Biochemist: Which surface of the target does this binder cover?

Structural biologist: A largely helical face of a DUF3227 domain-containing protein from a Candidatus Bathyarchaeota archaeon, with hydrophobic side chains flanked by charged residues and loops. Every structure and binding outcome here is computed rather than measured.

Biochemist: The target sequence, possibly a single domain of that protein, is: MKTLEEFDKILVKVIDETLRYSLGDRTVEIFYEYLKRRGFTLSDIPRDPDFFFEELRAVLEFEDSGMRFRRISGIGVVSIIERTIVEILCRKFGLEFNEKGPIIFSQWIEKIREAYSMKSSNSTLNLVGREVRTIYGKGKHSNSG

The starting design, a 71-residue minibinder, is: MTEKEKKEFRKNFGKNLMEFFIEKIKKYDDPKEKEKLLDEIFDILEKYKDFLEEAGMTVEEAKEKIKEAYK

Structure prediction before any mutation:
């Protein structure tokens, strides 16, 4: 049975496993209890992943004053974690992931969710696109999004 | 978060982060992508030098460990 609820369960599992691997079980548990005290649980992640990762960034990339460090996410550790999660999901569902820098996590999750519900069509298109780019060595696109 | 939770958080973050970065570097096959990731990791280590020192490691020591995994 292919449902969006099934995708959401996979998403939460991959996020949890990646965070525990990268930050350690104890660190993750402390963060989850913090979020729970604020009314946000793991089952809420699929509906608001941006909130989840913004809170994680706040804790990891800044500890006290809160003046700066906000949204320096392009280079921070959370950016690498986000790319890792997306890469794992793309591999699991047959999508190519070629991004070399920071990504917008929620946009990629929407793309993967759509591919999950469609399956075969997206995989075929990715394969064709990659083959064309390899053969010609050109095909420059302005990637603003 | 309590001050005790923050301190434990920082200590565990630094320890696991090094292993995570080493694994990420090893998984990349493309030398160009590895070099880019290395630059990002070094930038992150500089940003979090206070956290590293609280965990008992200088930025230079951390970079050396990453370089060893990179080669």
């Amino acid at each position: 049975m292919k449902t969006l609820e099934e995708f959401d369960k996979i998403l939460v599992k991959v996020i949890d496993e990646t965070l525990r691997y990268s930050l350690g079980d104890r660190t993750v548990e402390i963060f989850y209890e913090y979020l729970k005290r604020r009314g946000f649980t793991l089952s809420d992640i699929p509906r608001d992943p941006d909130f989840f990762f913004e809170e994680l960034r706040a804790v990891l990339e800044f500890e006290d004053s809160g003046m700066r460090f906000r949204r320096i996410s392009g280079i921070g550790v959370v950016s690498i974690i986000e790319r890792t999660i997306v890469e794992i999901l793309c591999r699991k569902f047959g999508l190519e992931f070629n991004e070399k820098g920071p990504i917008i996590f929620s946009q990629w999750i929407e793309k993967i969710r759509e591919a999950y519900s469609m399956k075969s069509s997206n995989s075929t298109l990715n394969l064709v696109g990659r083959e064309v780019r390899t053969i010609y060595g050109k095909g420059k696109h302005s990637n603003s999004g | 978060m309590t001050e005790k939770e923050k301190k434990e958080f920082r200590k565990n973050f630094g320890k696991n982060l090094m292993e995570f970065f080493i694994e990420k570097i090893k998984k990349y096959d493309d030398p160009k992508e590895k070099e880019k990731l290395l630059d990002e990791i070094f930038d992150i280590l500089e940003k979090y030098k206070d956290f590293l020192e609280e965990a008992g490691m200088t930025v230079e020591e951390a970079k050396e460990k990453i370089k060893e995994a990179y080669k």

How do they fit together?

Structural biologist: The binder's first helix lays F9, F13, L17, F20 and F21 across target residues including L23, I30, V59, L60, V77 and I80. Its second helix adds I44 and Y48. Binder E5, E8, K24 and E40 form salt bridges with target R37, R26, E87 and R83, respectively. We compare each design with the template, meaning the best design so far.

Biochemist: What does the mutation F9->L in the first helix do?

Structural biologist: The design is predicted to bind more tightly and becomes the template. The phenylalanine lies against target T27, I30, V59 and L60. Leucine keeps all but L60, and its backbone gains a hydrogen bond to T27, although binder I44 loses touch with target V77. A smaller hydrophobic side chain may let the helix settle more comfortably here.

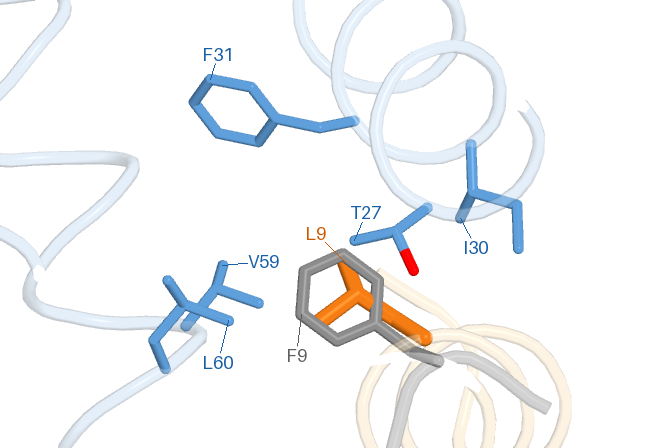
F9->L beside target T27, I30, V59 and L60, with the old side chain gray, the new one orange and target residues blue. The close-ups each come from a single predicted structure, whose polar contacts are dashed; only those that persist from model to model count as bonds in the text.

Biochemist: And I44->P, in the second helix?

Structural biologist: That one is predicted to bind more weakly. Isoleucine rests against target G76 and I80, whereas proline makes no lasting contact, and binder F20 also loses target T84. Proline lacks the amide hydrogen that a helix needs, so it probably disturbs the backbone as well as removing hydrophobic contact.

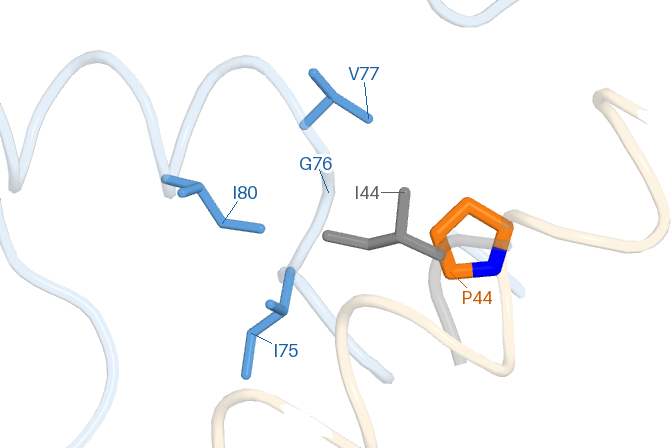
I44->P with target G76, V77 and I80.

Biochemist: How does R10->Y fare in the first helix?

Structural biologist: Predicted binding is about the same, so the template stays. Arginine only grazes target E63, while tyrosine makes a hydrogen bond to the backbone of target V59. Such a bond replaces bonds to water, which may be why it brings no clear gain.

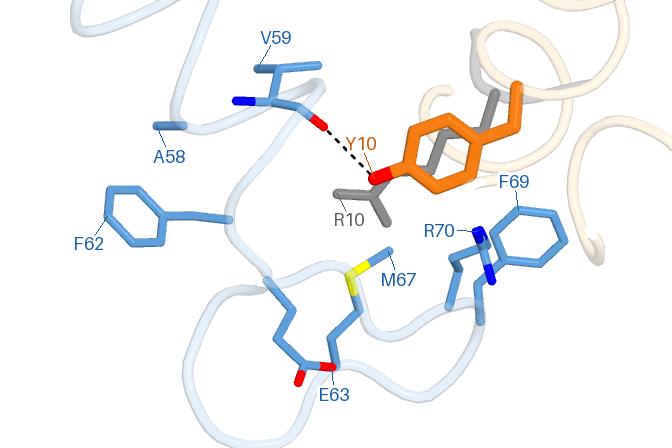
R10->Y near target V59, F62 and E63.

Biochemist: What about E33->M, early in the second helix?

Structural biologist: It is predicted to bind more tightly, and the template now carries both L9 and M33. Glutamate and methionine each lie against K100 in a target loop, so the contacts do not explain the gain. Possibly an uncharged, flexible side chain suits the hydrocarbon stem of that lysine better.

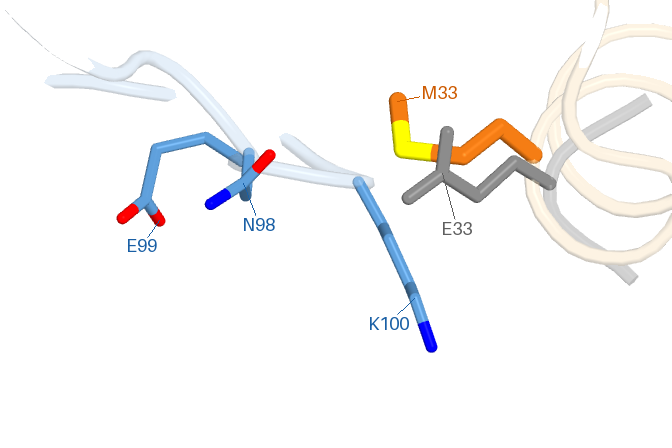
E33->M beside target N98, E99 and K100.

Biochemist: What happens with K6->P, near the start of the first helix?

Structural biologist: The model has it binding more weakly. Lysine merely brushes target D64, and proline has no stable partner. Elsewhere, binder L9 gains contact with target I30 while binder F21 loses target I80. With so little direct contact at stake, distortion of the helix is the likelier cause.

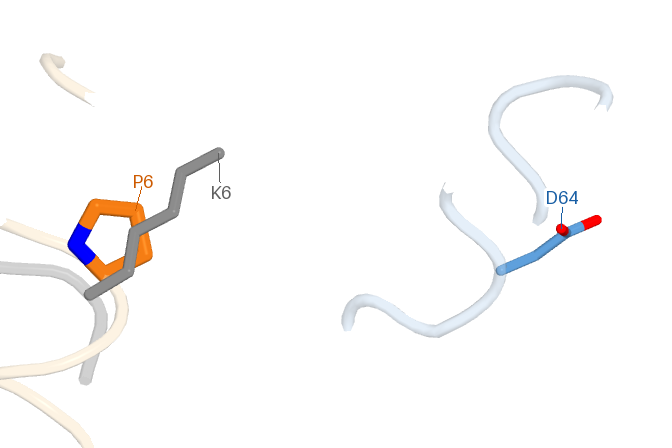
K6->P and target D64.

Biochemist: Suppose we reverse a charge with R10->D?

Structural biologist: Predicted binding is essentially unchanged. In this template, arginine lies against target F62 and forms a salt bridge with target D64. Aspartate keeps neither interaction, and binder L9 and F13 lose target V59 and V77, respectively. The arginine's salt bridge seems to be worth little, as is common for exposed ion pairs.

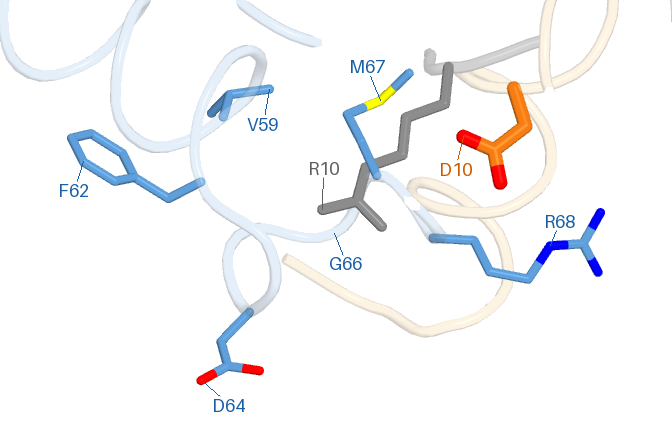
R10->D near target V59, F62 and D64.

Biochemist: And adding a hydroxyl in the first helix, with F13->Y?

Structural biologist: The design is expected to bind about as well as the template. Phenylalanine contacts target L60 and V77. Tyrosine keeps L60, trades V77 for L23 and T27, and makes hydrogen bonds to the backbone of L60 and, through its own backbone, to T27. Binder M1 also reaches target I30, and the backbones of binder L17 and target S22 pair up. Either ring appears to fit, and the extra contacts bring no advantage.

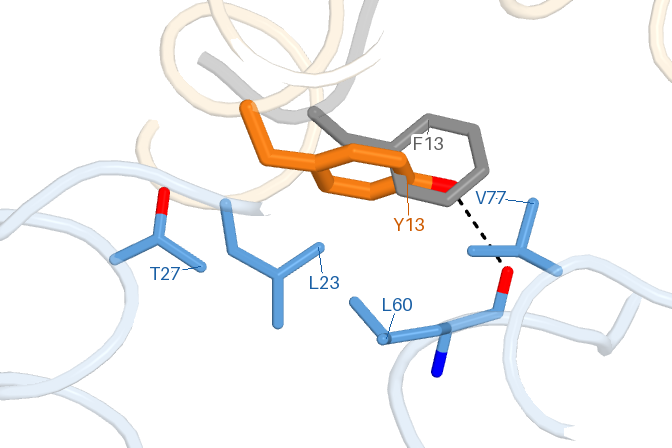
F13->Y among target L23, T27, L60 and V77.

Biochemist: Farther along that helix, what does F21->S do?

Structural biologist: It is predicted to bind more weakly. The ring covers target V77 and I80, and serine holds on to neither. Binder L17 and F20 also lose target V77 and I81, respectively. Contacts shift earlier in the helix, with binder L9 gaining target I30 as binder E5 loses it, but these changes apparently cannot make up for a thinner hydrophobic cluster.

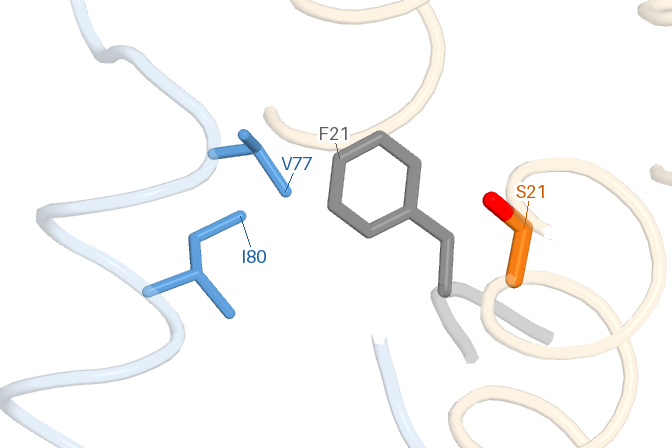
F21->S with target V77 and I80.

Biochemist: What about N16->F, in the middle of the same helix?

Structural biologist: That design is predicted to bind far more weakly. Asparagine fits against target L23 and G24, where a helix gives way to a loop. With phenylalanine, the binder cannot be placed reliably, so there are no new contacts to interpret. The ring may be too bulky for such a close approach to the target backbone.

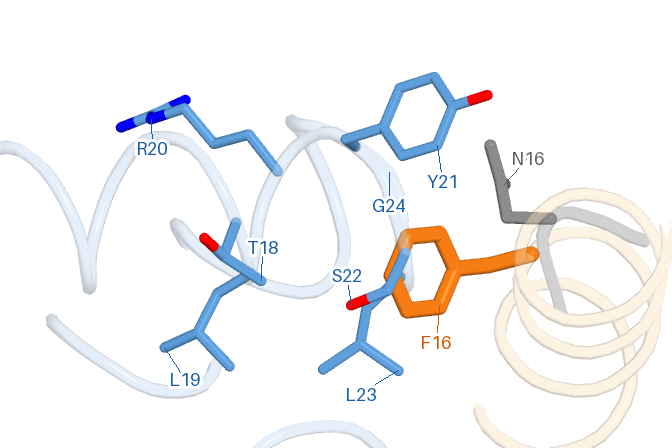
N16->F, laid onto the earlier design's pose, near target S22, L23 and G24.

Biochemist: In the second helix, how does D50->S compare?

Structural biologist: It leaves predicted binding about where it was. Aspartate has no consistent target partner, while serine forms a hydrogen bond with target D64. That bond probably competes with water at the edge of the interface, and the mutation is not carried forward.

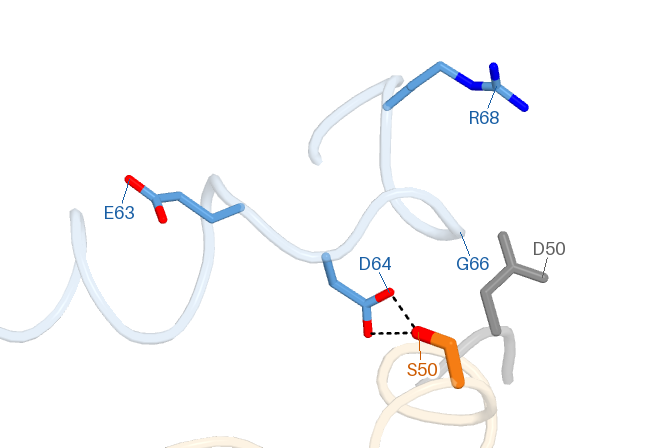
D50->S near target E63, D64 and R68.

Biochemist: What does R10->F give?

Structural biologist: A design predicted to bind far more tightly, which becomes the template with L9, F10 and M33. The arginine's contacts with target F62 and D64 give way to a ring resting against target L60. Binder L9 gains target I30 and a backbone hydrogen bond to target T27, and binder Y28 reaches target E87. Meanwhile, binder F13 loses target L60 and V77, and binder E5 loses target I30.

Neither aspartate nor tyrosine helps at position 10, so removing the arginine or supplying a ring is not enough alone. A wholly nonpolar ring may settle against target L60 while tyrosine's hydroxyl favors another placement, though the tyrosine design also lacks M33.

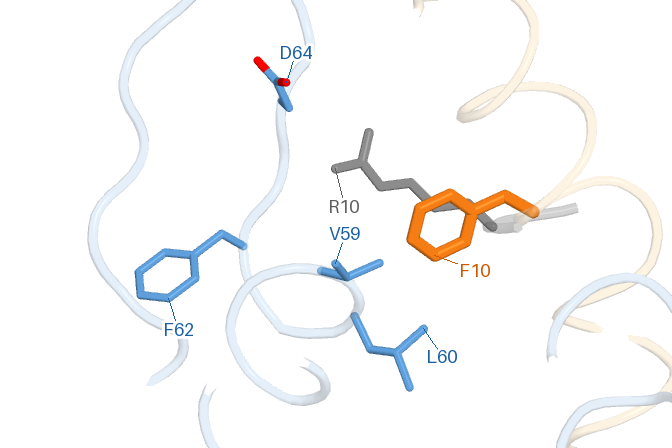
R10->F with target V59, L60, F62 and D64.

Biochemist: And Y48->Q, in the second helix?

Structural biologist: The prediction is that it binds more weakly. Both side chains form a hydrogen bond to the backbone of target L60, but tyrosine lies against target I72 and glutamine against target E61. Binder F10 also loses L60, which binder F13 picks up. Since the hydrogen bond survives, the ring itself seems to matter, perhaps by supporting the packing around F10.

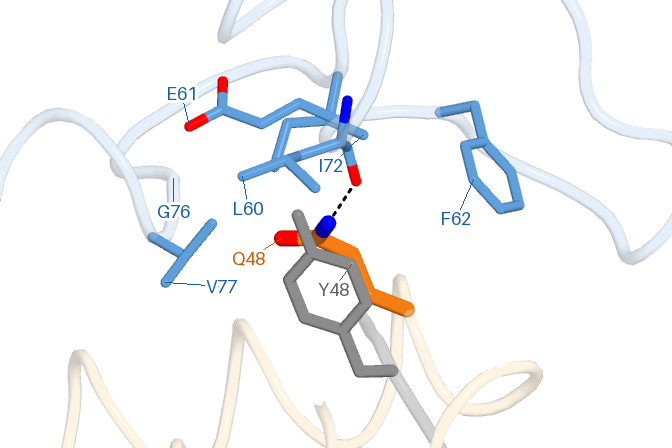
Y48->Q among target L60, E61 and I72.

Biochemist: Back in the first helix, what comes of N12->S?

Structural biologist: It is predicted to bind far more weakly. Asparagine has no persistent target contact, and serine only skims target L23 and T27. Elsewhere, binder N16 loses its hydrogen bond to the backbone of target L23 and binder I44 loses target I75, while binder F13, N16 and L17 pick up other contacts. This suggests a subtle shift in seating, but does not account for so large a drop.

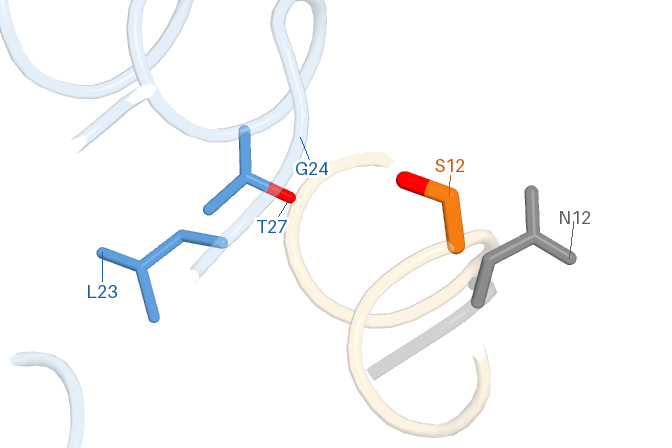
N12->S near target L23, G24 and T27.

Biochemist: How about another charge reversal in that helix, E19->R?

Structural biologist: Predicted binding holds about level, and the template stays. Glutamate makes no regular contact, whereas arginine reaches the backbone of target Y21 with a hydrogen bond. The cost of pinning down a long, flexible side chain may cancel the benefit.

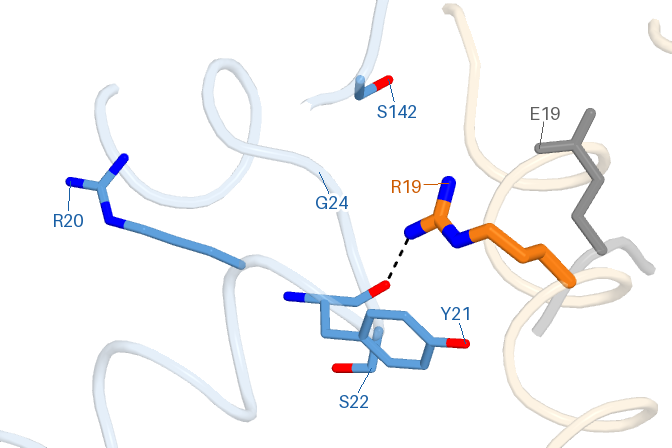
E19->R near target R20, Y21 and S22.

Biochemist: What is the effect of F13->G?

Structural biologist: The design is modelled as binding far more weakly. In this template the ring sits against target L23, while glycine offers only a backbone hydrogen bond to target T27. Binder E5 and E8 lose their salt bridges to target R37 and R26, and binder K6 moves against target A58, V59 and F62. Glycine probably leaves a gap and loosens the helix, whereas tyrosine preserves the bulk at this position.

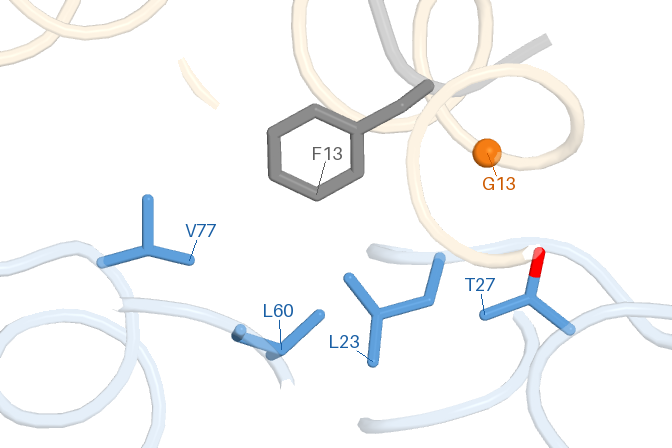
F13->G among target L23, T27, L60 and V77.

Biochemist: And K32->P, at the start of the second helix?

Structural biologist: There is no real change in predicted binding. Lysine and proline both make only glancing contact with target K100, though binder Y48 loses target I72. A helix's first turn often accepts proline because its amide hydrogens have no helical partners to lose, which may set this position apart from 6 and 44.

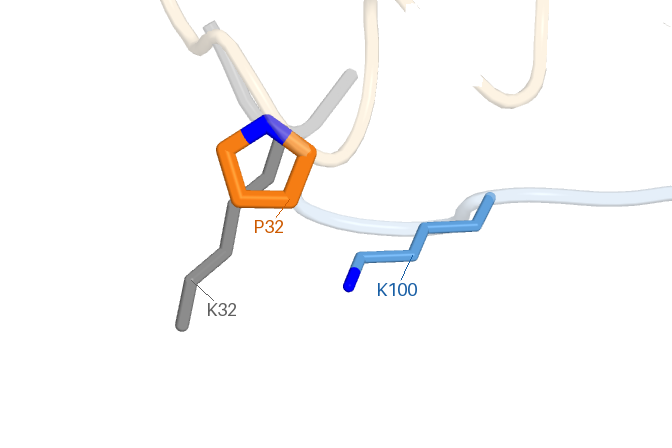
K32->P and target K100.

Biochemist: Which design comes out best overall?

Structural biologist: The one carrying F9->L, E33->M and R10->F. It is predicted to bind far more tightly than the starting design, with a confidently modelled interface. Its sequence is: MTEKEKKELFKNFGKNLMEFFIEKIKKYDDPKMKEKLLDEIFDILEKYKDFLEEAGMTVEEAKEKIKEAYK

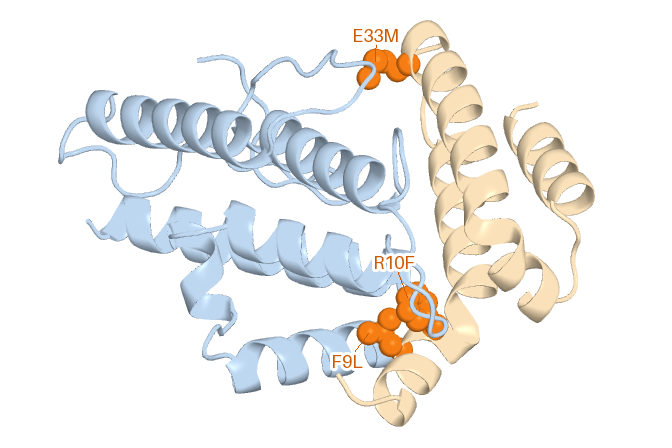
The final complex, with the target pale blue, the binder pale orange and the side chains that differ from the start as orange spheres.

Biochemist: So what does this target want from a binder?

Structural biologist: The predictions favor a hydrophobic face on the binder's first helix: leucine at 9 against target T27, I30 and V59, phenylalanine at 10 against target L60, an aromatic ring at 13 against target L23, and phenylalanine rather than serine at 21. On the second helix, they favor methionine at 33 along the target's N98 to K100 loop, isoleucine at 44 against target G76 and I80, and tyrosine at 48 between target L60 and I72. Binder L17, F20 and the salt bridges from E5, E8, K24 and E40 persist in the best design, though no mutation tests them directly.

The predictions also favor keeping asparagine at binder positions 12 and 16. They argue against a bulky ring at 16, shrinking the aromatic residues at 13, 21 or 48 to glycine or a polar side chain, and proline beyond a helix's first turn. Extra hydrogen bonds at the rim bring little, and the largest predicted gain comes from a nonpolar ring placed against target L60.